Q: What is the target?

A: A DksA C4-type domain-containing protein from Vibrionaceae, possibly just one domain of it. The site spans a cysteine-bearing loop, a nearby helix and the N-terminal stretch.

Q: The target sequence is: MSTNVENEIDLVQAQNALNEIINDQRSAIKSTKEAISNSSEMQRQADPIDTSYGTTEMQLNTSLIRKAEQTILACQASLKYIRDKEYGLCRSCWDEIEVSRLKTAPYLTHCSSCSQDQALVGRHVAQAR

The starting antibody Fv is: VH: EVQLVQSGAEVKKPGASVKVSCKASGYTFTSYAIHWVRQAPGQGLEWMGRIRPNSGRTNYAQKFQGRVTMTRDTSISTAYMELSRLRSDDTAVYYCARYRLDYWGQGTLVTVSS VL: QSVLTQPPSVSEAPRQRVTISCSGSSSNIGSGSVHWYQQLPGKAPKLLIYYDNQRAAGVSDRFSGSKSGTSASLAISGLQSEDEADYYCAAYDYSLREVVFGGGTKLTVL

The predicted pose of the binder on its target:
């Protein structure tokens, strides 16, 4: 029985979009790593005032790399799901991911409800400890 | 408090049909799928299918395709499962459960005997 | 004939630790989440662990879950007599497009 995703999502287009996102994210990581390397060189030679700028930029750059890596992993998983005819199903509740969300972010692996629950569980678990 | 309350036990003869209800409360009924799972005496859990209450869309396990019908009435937050052409090996406790099967009804015993 | 394979029974002494395995395939455990359920005699199943290793609300930290490849495991530490129950793993099989359960494991606390 076909899913709503199979009827409303062009899987060839989704596959192409996922590959483009991977390529774009890899390029962004490369550029950001070069910025980190250049900033580290300048910090070794800079006075104390310039160090505060370098620290803030380093924190931002590290966060950008982490986000890009997470996006690449999600894209790779979604490409596997397309090959295995599993694309568009939530990996937690096993229902369909909203088609409108997949059209703008084809790497999503969880529906909006499970994505929201995952964020709340993380906060509540930390607090309950 | 999320609750799923099911209709009472039923005794049926082979060839008949049964329709079990599951009334939801304590959450937005249309936001989460309702699954139906059965358990024969002394046996394990068996998934029958699910329904999305907002659209009425269903997914049935292949074993039950053609015999099971899942419906809902959103005005009373109630899901239904109907199983037709009953036979003795359909004797089981029938459960409804929502979402990722996080909350379960109390179960409905359906006995099929001559 | 369960799609997911669990041992039919496990046993261990009070206060000890036990693990319950759940073996599947790339079309189910290898592709998505595993959930674990406890069923006390005469009761409906109760969610223990979802998303492989997240404890449901009110579940003791004596219960933990893990997943590796196509297998999952439920661990119960500090065993108590109240832990005697049947335990089921569940996953979605993306090839069958069905929720699948393990055959269940009866835990006995000796």
């Amino acid at each position: 029985m076909s899913t709503n995703v199979e009827n409303e999502i062009d899987l060839v287009q989704a596959q192409n979009a996922l590959n483009e996102i991977i390529n774009d994210q890899r390029s962004a990581i490369k550029s950001t790593k070069e910025a980190i390397s250049n900033s580290s060189e300048m910090q070794r030679q800079a006075d104390p005032i310039d160090t505060s700028y370098g620290t803030t930029e380093m924190q931002l750059n590290t966060s950008l790399i982490r986000k890009a890596e997470q996006t690449i992993l999600a894209c790779q998983a979604s490409l596997k799901y397309i090959r295995d005819k599993e694309y568009g199903l939530c990996r937690s509740c096993w229902d369909e991911i909203e088609v409108s969300r997949l059209k703008t972010a084809p790497y999503l692996t969880h529906c909006s409800s499970c994505s929201q629950d995952q964020a709340l569980v993380g906060r509540h678990v930390a607090q309950a400890r | 408090e999320v609750q799923l309350v099911q209709s009472g036990a039923e005794v049926k003869k082979p060839g008949a049909s049964v329709k079990v209800s599951c009334k939801a409360s304590g959450y937005t009924f249309t936001s989460y799928a309702i699954h139906w799972v059965r358990q024969a005496p002394g046996q394990g859990l068996e998934w029958m299918g699910r329904i999305r209450p907002n659209s009425g869309r269903t997914n049935y396990a292949q074993k039950f395709q053609g015999r099971v019908t899942m419906t809902r009435d959103t005005s009373i937050s109630t899901a239904y499962m109907e199983l037709s052409r009953l036979r003795s090996d359909d004797t089981a406790v029938y459960y409804c459960a929502r979402y990722r099967l996080d909350y379960w009804g109390q179960g409905t015993l359906v006995t099929v005997s001559s | 004939q369960s799609v997911l394979t669990q041992p039919p029974s496990v046993s261990e002494a009070p206060r000890q630790r036990v693990t319950i395995s759940c073996s599947g395939s790339s079309s189910n455990i290898g592709s998505g989440s595993v959930h674990w359920y406890q069923q006390l005699p005469g009761k409906a199943p109760k969610l223990l662990i979802y998303y492989d290793n997240q404890r449901a609300a009110g579940v003791s930290d004596r219960f933990s879950g893990s997943k590796s490849g196509t297998s999952a495991s439920l661990a119960i530490s500090g065993l108590q007599s109240e832990d005697e129950a049947d335990y089921y793993c569940a996953a979605y099989d993306y090839s069958l497009r069905e929720v699948v359960f393990g055959g269940g494991t009866k835990l006995t606390v000796l």

How should I read the answers?

A: Structures and binding effects alike are computed, with no experiment behind them. Numbering is sequential along each chain. Binder residues are marked heavy or light; the rest are the target's.

Q: Could heavy p.Arg100Tyr give the binder a tighter hold?

A: Yes, a tighter hold is predicted, so this mutant becomes the working design. In CDR-H3, heavy Tyr100 gives up arginine's salt bridge to Asp117 but still rests against Cys93. Heavy Leu101 now reaches Trp94, and light Tyr51 hydrogen-bonds to Asp117. Nonpolar contact with the loop may matter more than that charge pair.

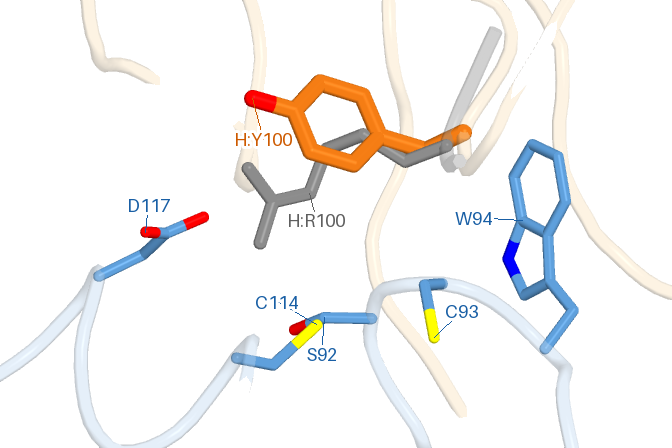
Heavy p.Arg100Tyr near Cys93, Trp94 and Asp117, with the old side chain gray, the new one orange and target residues blue. These views use one predicted model apiece and draw its polar contacts as dashes; the description keeps to bonds found in a majority of the models.

Q: Would it bind better or worse after heavy p.Tyr32Asp and p.Arg50Val?

A: Worse, the models suggest. Heavy Asp32 trades tyrosine's faint contact with Ser113 for a salt bridge to Arg129. In CDR-H2, heavy Val50 cannot supply arginine's hydrogen bond to the Trp94 backbone. That loss may outweigh the gain, though the replacements are not separated.

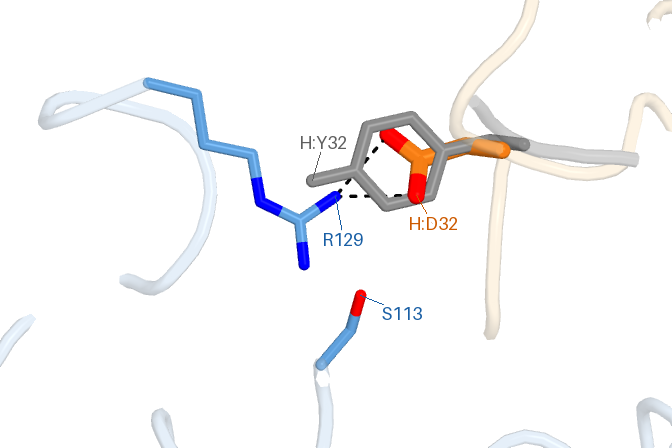
Heavy p.Tyr32Asp with the target's Ser113 and Arg129.

Q: Would I regret ordering light p.Ser33Asp with p.Arg97Tyr?

A: No, predicted binding improves, and both are carried forward. In CDR-L1, light Asp33 keeps serine's hydrogen bonds to Arg91 and Ser92 and adds a salt bridge to Arg123, as does light Asp52. In CDR-L3, light Tyr97 loses arginine's pairing with Glu6, but keeps the bond to the Lys85 backbone and lays its ring against Met1, Ser2, Thr3 and Leu89. Either replacement could be responsible.

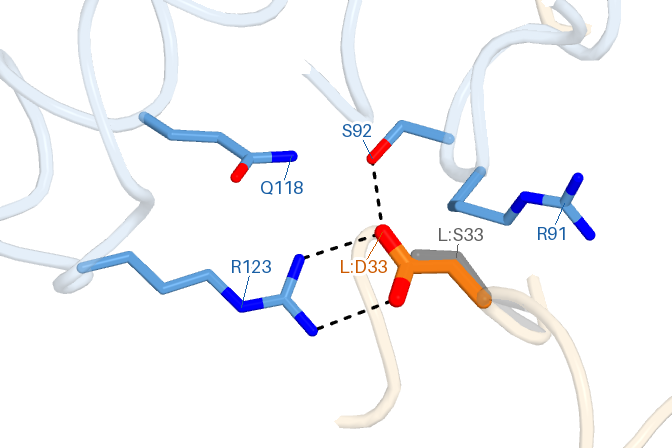
Light p.Ser33Asp with the target's Arg91, Ser92 and Arg123.

Q: Can heavy p.Arg57Pro out-bind the working design?

A: No, it is predicted to fall far short. Heavy Arg57 touches Asn4 and pairs with Glu96, while proline makes no lasting contact. This acidic edge probably wants a long, positive side chain, and proline may also strain CDR-H2.

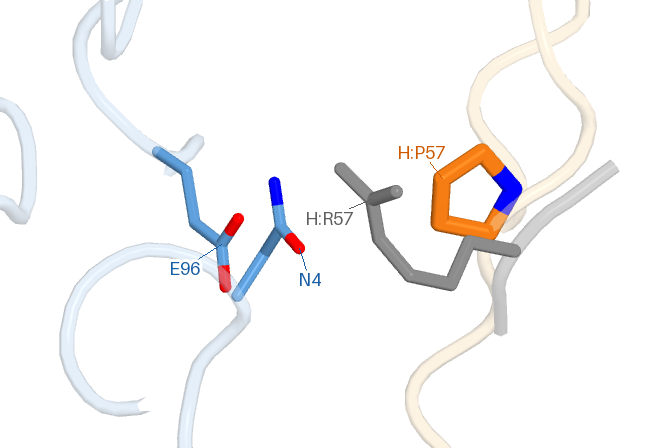
Heavy p.Arg57Pro with the target's Asn4 and Glu96.

Q: Could light p.Asp33Phe with p.Tyr51Asn tighten the grip?

A: No, the modeled grip is much looser. Light Phe33 still touches Arg91 and Ser92 but loses the hydrogen bonds and the Arg123 salt bridge. In CDR-L2, light Asn51 offers a hydrogen bond to Ser92 where tyrosine covers Ser92, Asp117 and Gln118. The mutant apparently sacrifices both polar anchoring and aromatic coverage.

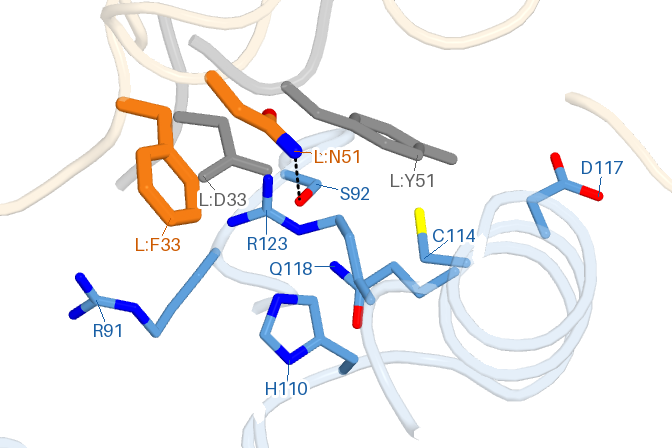
Light p.Asp33Phe and p.Tyr51Asn with the target's Arg91, Ser92, Gln118 and Arg123.

Q: Is binding better or worse after light p.Gly32Val, p.Asp52Asn, p.Tyr94Phe and p.Glu98Ala?

A: Better, by prediction, and all four join the working design. Light Val32 fits against Arg91 and Trp94, where glycine only grazes Arg91. Light Phe94 still covers Glu86, Leu89 and Arg91, without tyrosine's bond to the Cys90 backbone. Light Asn52 loses the Arg123 salt bridge, and light position 98 makes no lasting contact either way. Elsewhere, light Ser31 bonds to Glu86 and heavy Arg57 gains Glu8. Valine's added surface is a plausible contributor, but is not isolated.

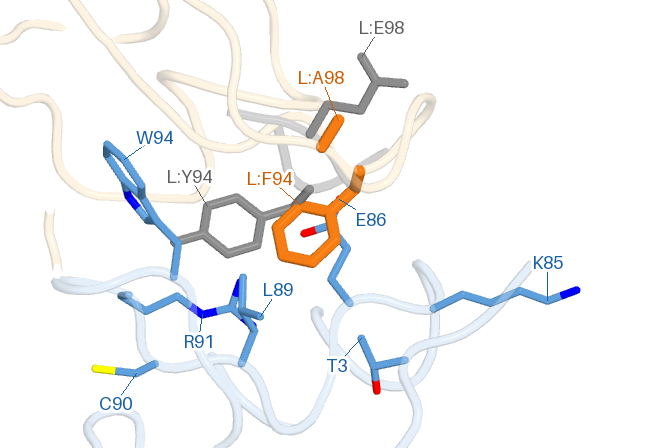
Light p.Tyr94Phe and p.Glu98Ala with the target's Glu86, Leu89, Cys90 and Arg91.

Q: Would I regret ordering heavy p.Arg52Lys with light p.Tyr51Asn, p.Ala91Phe and p.Phe94Trp?

A: Probably; predicted binding is far worse. The mutant cannot be placed reliably, so its contacts are unknown. In the working design, heavy Arg52 pairs with Asp95 and Glu96, light Tyr51 meets Ser92 and Gln118, light Ala91 brushes Trp94, and light Phe94 covers Leu89 and its neighbors. Larger rings might crowd the loop, but any of the four could be at fault.

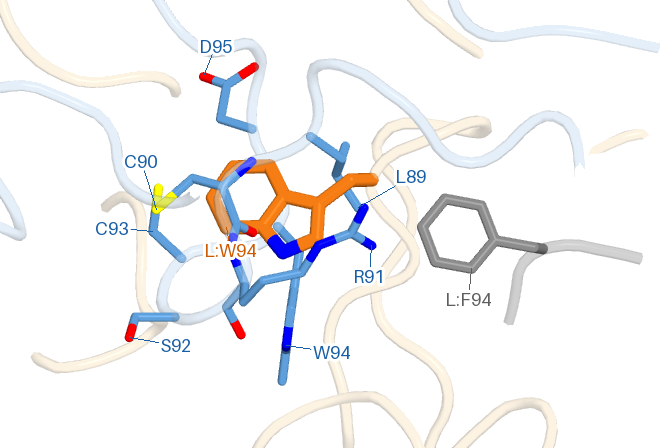
Light p.Phe94Trp laid onto the working design's pose, near the target's Leu89, Arg91 and Trp94.

Q: Can heavy p.Arg57Lys with p.Tyr99Glu out-bind the working design?

A: No, it falls short in the models. Heavy Lys57 keeps the Glu8 salt bridge but drops Glu96. Heavy Tyr99 lies against Cys93, Ser113 and Cys114 and hydrogen-bonds to Asp117 and the Cys114 backbone; glutamate retains only Cys93. Its negative charge may also sit poorly near Asp117.

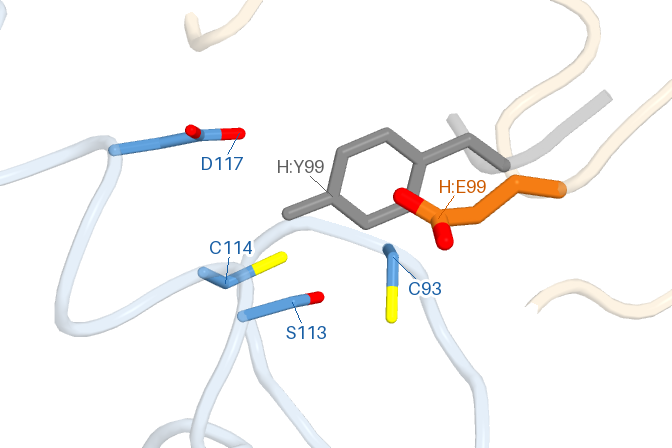
Heavy p.Tyr99Glu with the target's Cys93, Ser113, Cys114 and Asp117.

Q: Could heavy p.Arg57Lys alone strengthen the hold?

A: No, the predicted hold stays similar, so arginine remains. Here lysine pairs with both Glu8 and Glu96, just as arginine does. Positive charge with reach seems sufficient, which points to heavy Glu99 as the previous mutant's main problem.

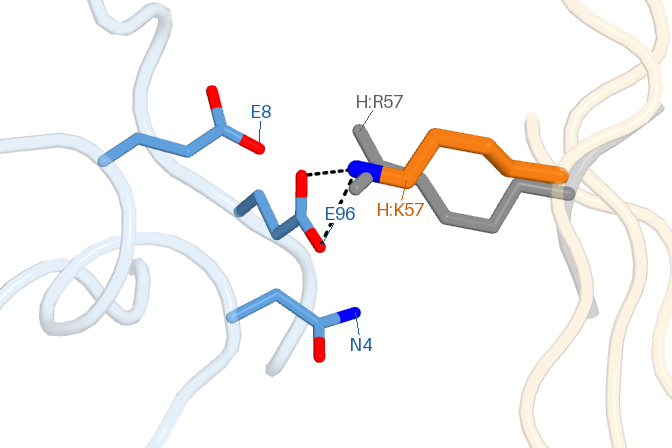
Heavy p.Arg57Lys with the target's Glu8 and Glu96.

Q: Would heavy p.Tyr32Lys with light p.Ser31Gln bind better or worse?

A: Neither; it is expected to be similar, and the working design stands. Heavy position 32 only skims Ser113 with either side chain. Light Gln31 swaps serine's hydrogen bond to Glu86 for simple contact. Both positions appear to tolerate these polar replacements.

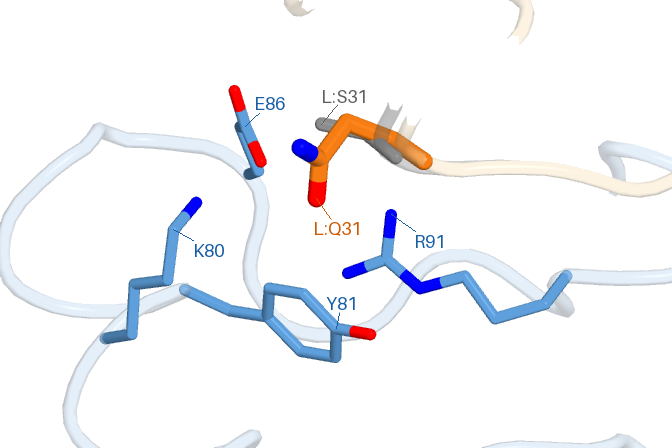
Light p.Ser31Gln with the target's Glu86 and Arg91.

Q: Would I regret ordering heavy p.Arg57Lys with light p.Ser31Tyr, p.Val32Leu and p.Tyr50Ile?

A: Probably; computed binding drops sharply, and the binder shifts on the target. Light Tyr31 leaves Glu86 for Lys80 and Tyr81, while light Leu32 keeps Arg91 but loses Trp94. In the framework, light Ile50 meets Val121 more fully than tyrosine does. Heavy Lys57 loses Glu8, and heavy Arg52 loses Glu96. Since that lysine is tolerated alone, the light replacements are likelier causes, perhaps through extra bulk in CDR-L1.

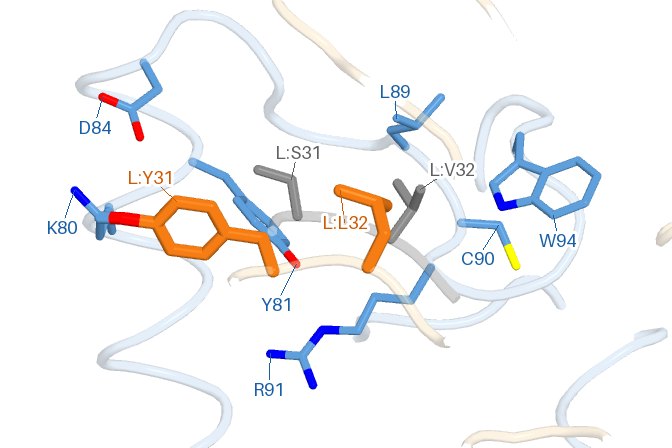
Light p.Ser31Tyr and p.Val32Leu with the target's Lys80, Tyr81, Arg91 and Trp94.

Q: Can heavy p.Arg50Ile with light p.Ala91Leu out-bind the working design?

A: No, it is predicted to trail badly, with no dependable binding arrangement. Heavy Arg50 bonds to the Trp94 backbone and touches Asp95; isoleucine's side chain cannot donate that bond. Leucine may also be too large where light Ala91 brushes Trp94. Both ideas fit earlier mutants, but neither is isolated.

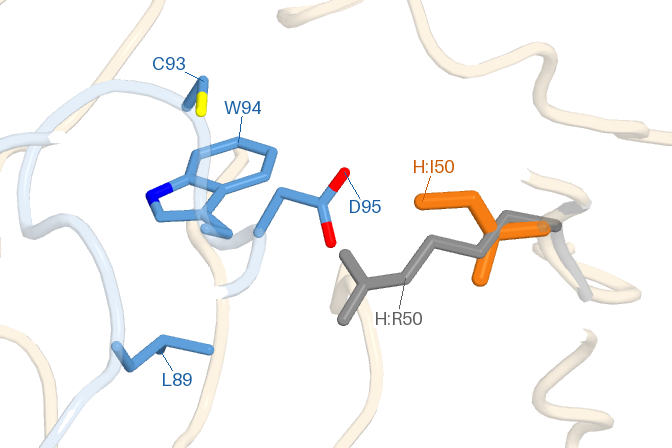
Heavy p.Arg50Ile laid onto the working design's pose, near the target's Trp94 and Asp95.

Q: Could light p.Asp33Gly with p.Phe94Leu give a firmer hold?

A: No, a much weaker one is predicted, and the mutant's placement is uncertain. Light Asp33 bonds to Arg91, Ser92 and Trp94, partly through its backbone, which glycine could make too flexible. Leucine lacks the flat ring that light Phe94 sets against Glu86, Leu89 and Arg91. Either might explain the loss.

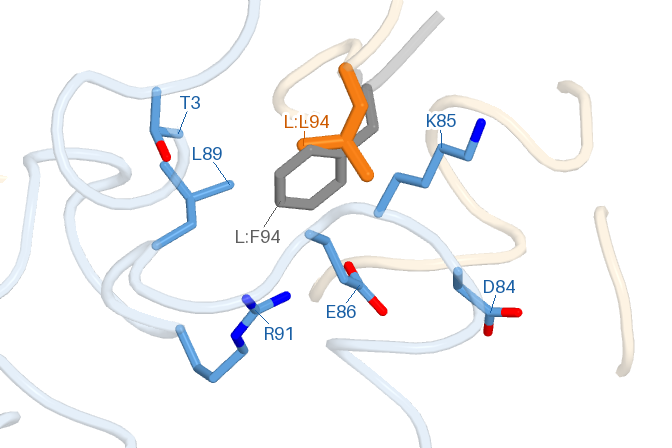
Light p.Phe94Leu with the target's Glu86, Leu89 and Arg91.

Q: Is binding better or worse after heavy p.Tyr100Phe and light p.Tyr92Ala?

A: Far worse, according to the models. Heavy Phe100 keeps tyrosine's Cys93 contact. Light Ala92 still touches Trp94 but loses Leu89, and the light Ser31 bond to Glu86 disappears. Removing the light-chain ring probably leaves a gap, though the missing heavy-chain hydroxyl may also matter.

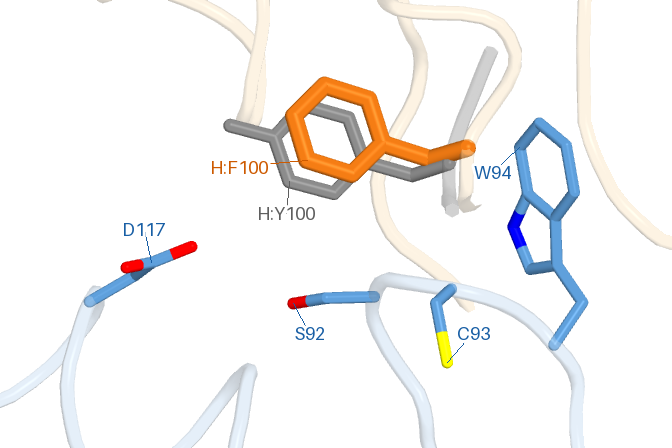
Heavy p.Tyr100Phe with the target's Cys93, Trp94 and Asp117.

Q: Which design comes out best?

A: The one carrying heavy p.Arg100Tyr and light p.Gly32Val, p.Ser33Asp, p.Asp52Asn, p.Tyr94Phe, p.Arg97Tyr and p.Glu98Ala. Its interface is modeled confidently, and it is predicted to bind far better than the start.

Its sequence is: VH: EVQLVQSGAEVKKPGASVKVSCKASGYTFTSYAIHWVRQAPGQGLEWMGRIRPNSGRTNYAQKFQGRVTMTRDTSISTAYMELSRLRSDDTAVYYCARYYLDYWGQGTLVTVSS VL: QSVLTQPPSVSEAPRQRVTISCSGSSSNIGSVDVHWYQQLPGKAPKLLIYYNNQRAAGVSDRFSGSKSGTSASLAISGLQSEDEADYYCAAYDFSLYAVVFGGGTKLTVL

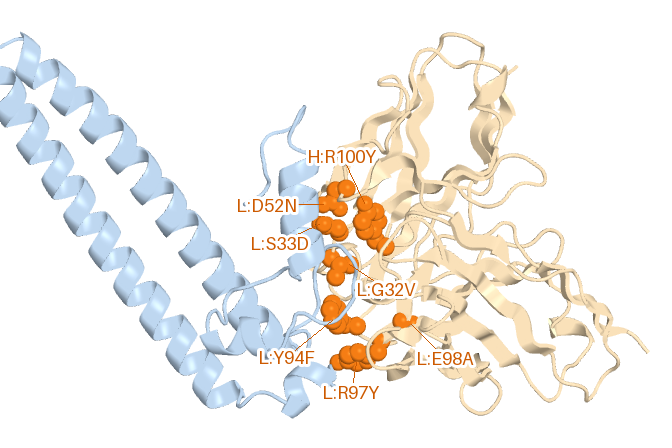
The final complex, with the target pale blue, the binder pale orange and side chains that differ from the start as orange spheres.

Q: What does this target want from a binder?

A: The predictions favor nonpolar and aromatic cover over the loop from Leu89 to Trp94, supplied by light Val32, Tyr92 and Phe94 and heavy Tyr100. Tyrosines at heavy 99 and light 51 meet the helix, and light Tyr97 meets the N-terminus. Light Asp33 and heavy Arg50 hydrogen-bond to the loop. The acidic Glu8, Asp95 and Glu96 suit positive partners: arginine at heavy 52, and arginine or lysine at heavy 57.

They disfavor proline at heavy 57 and, probably, glutamate at heavy 99. On the weaker evidence of combined replacements, they also argue against aliphatic residues at heavy 50, extra bulk at light 91, glycine or phenylalanine at light 33, and removing the rings at light 51, 92 and 94.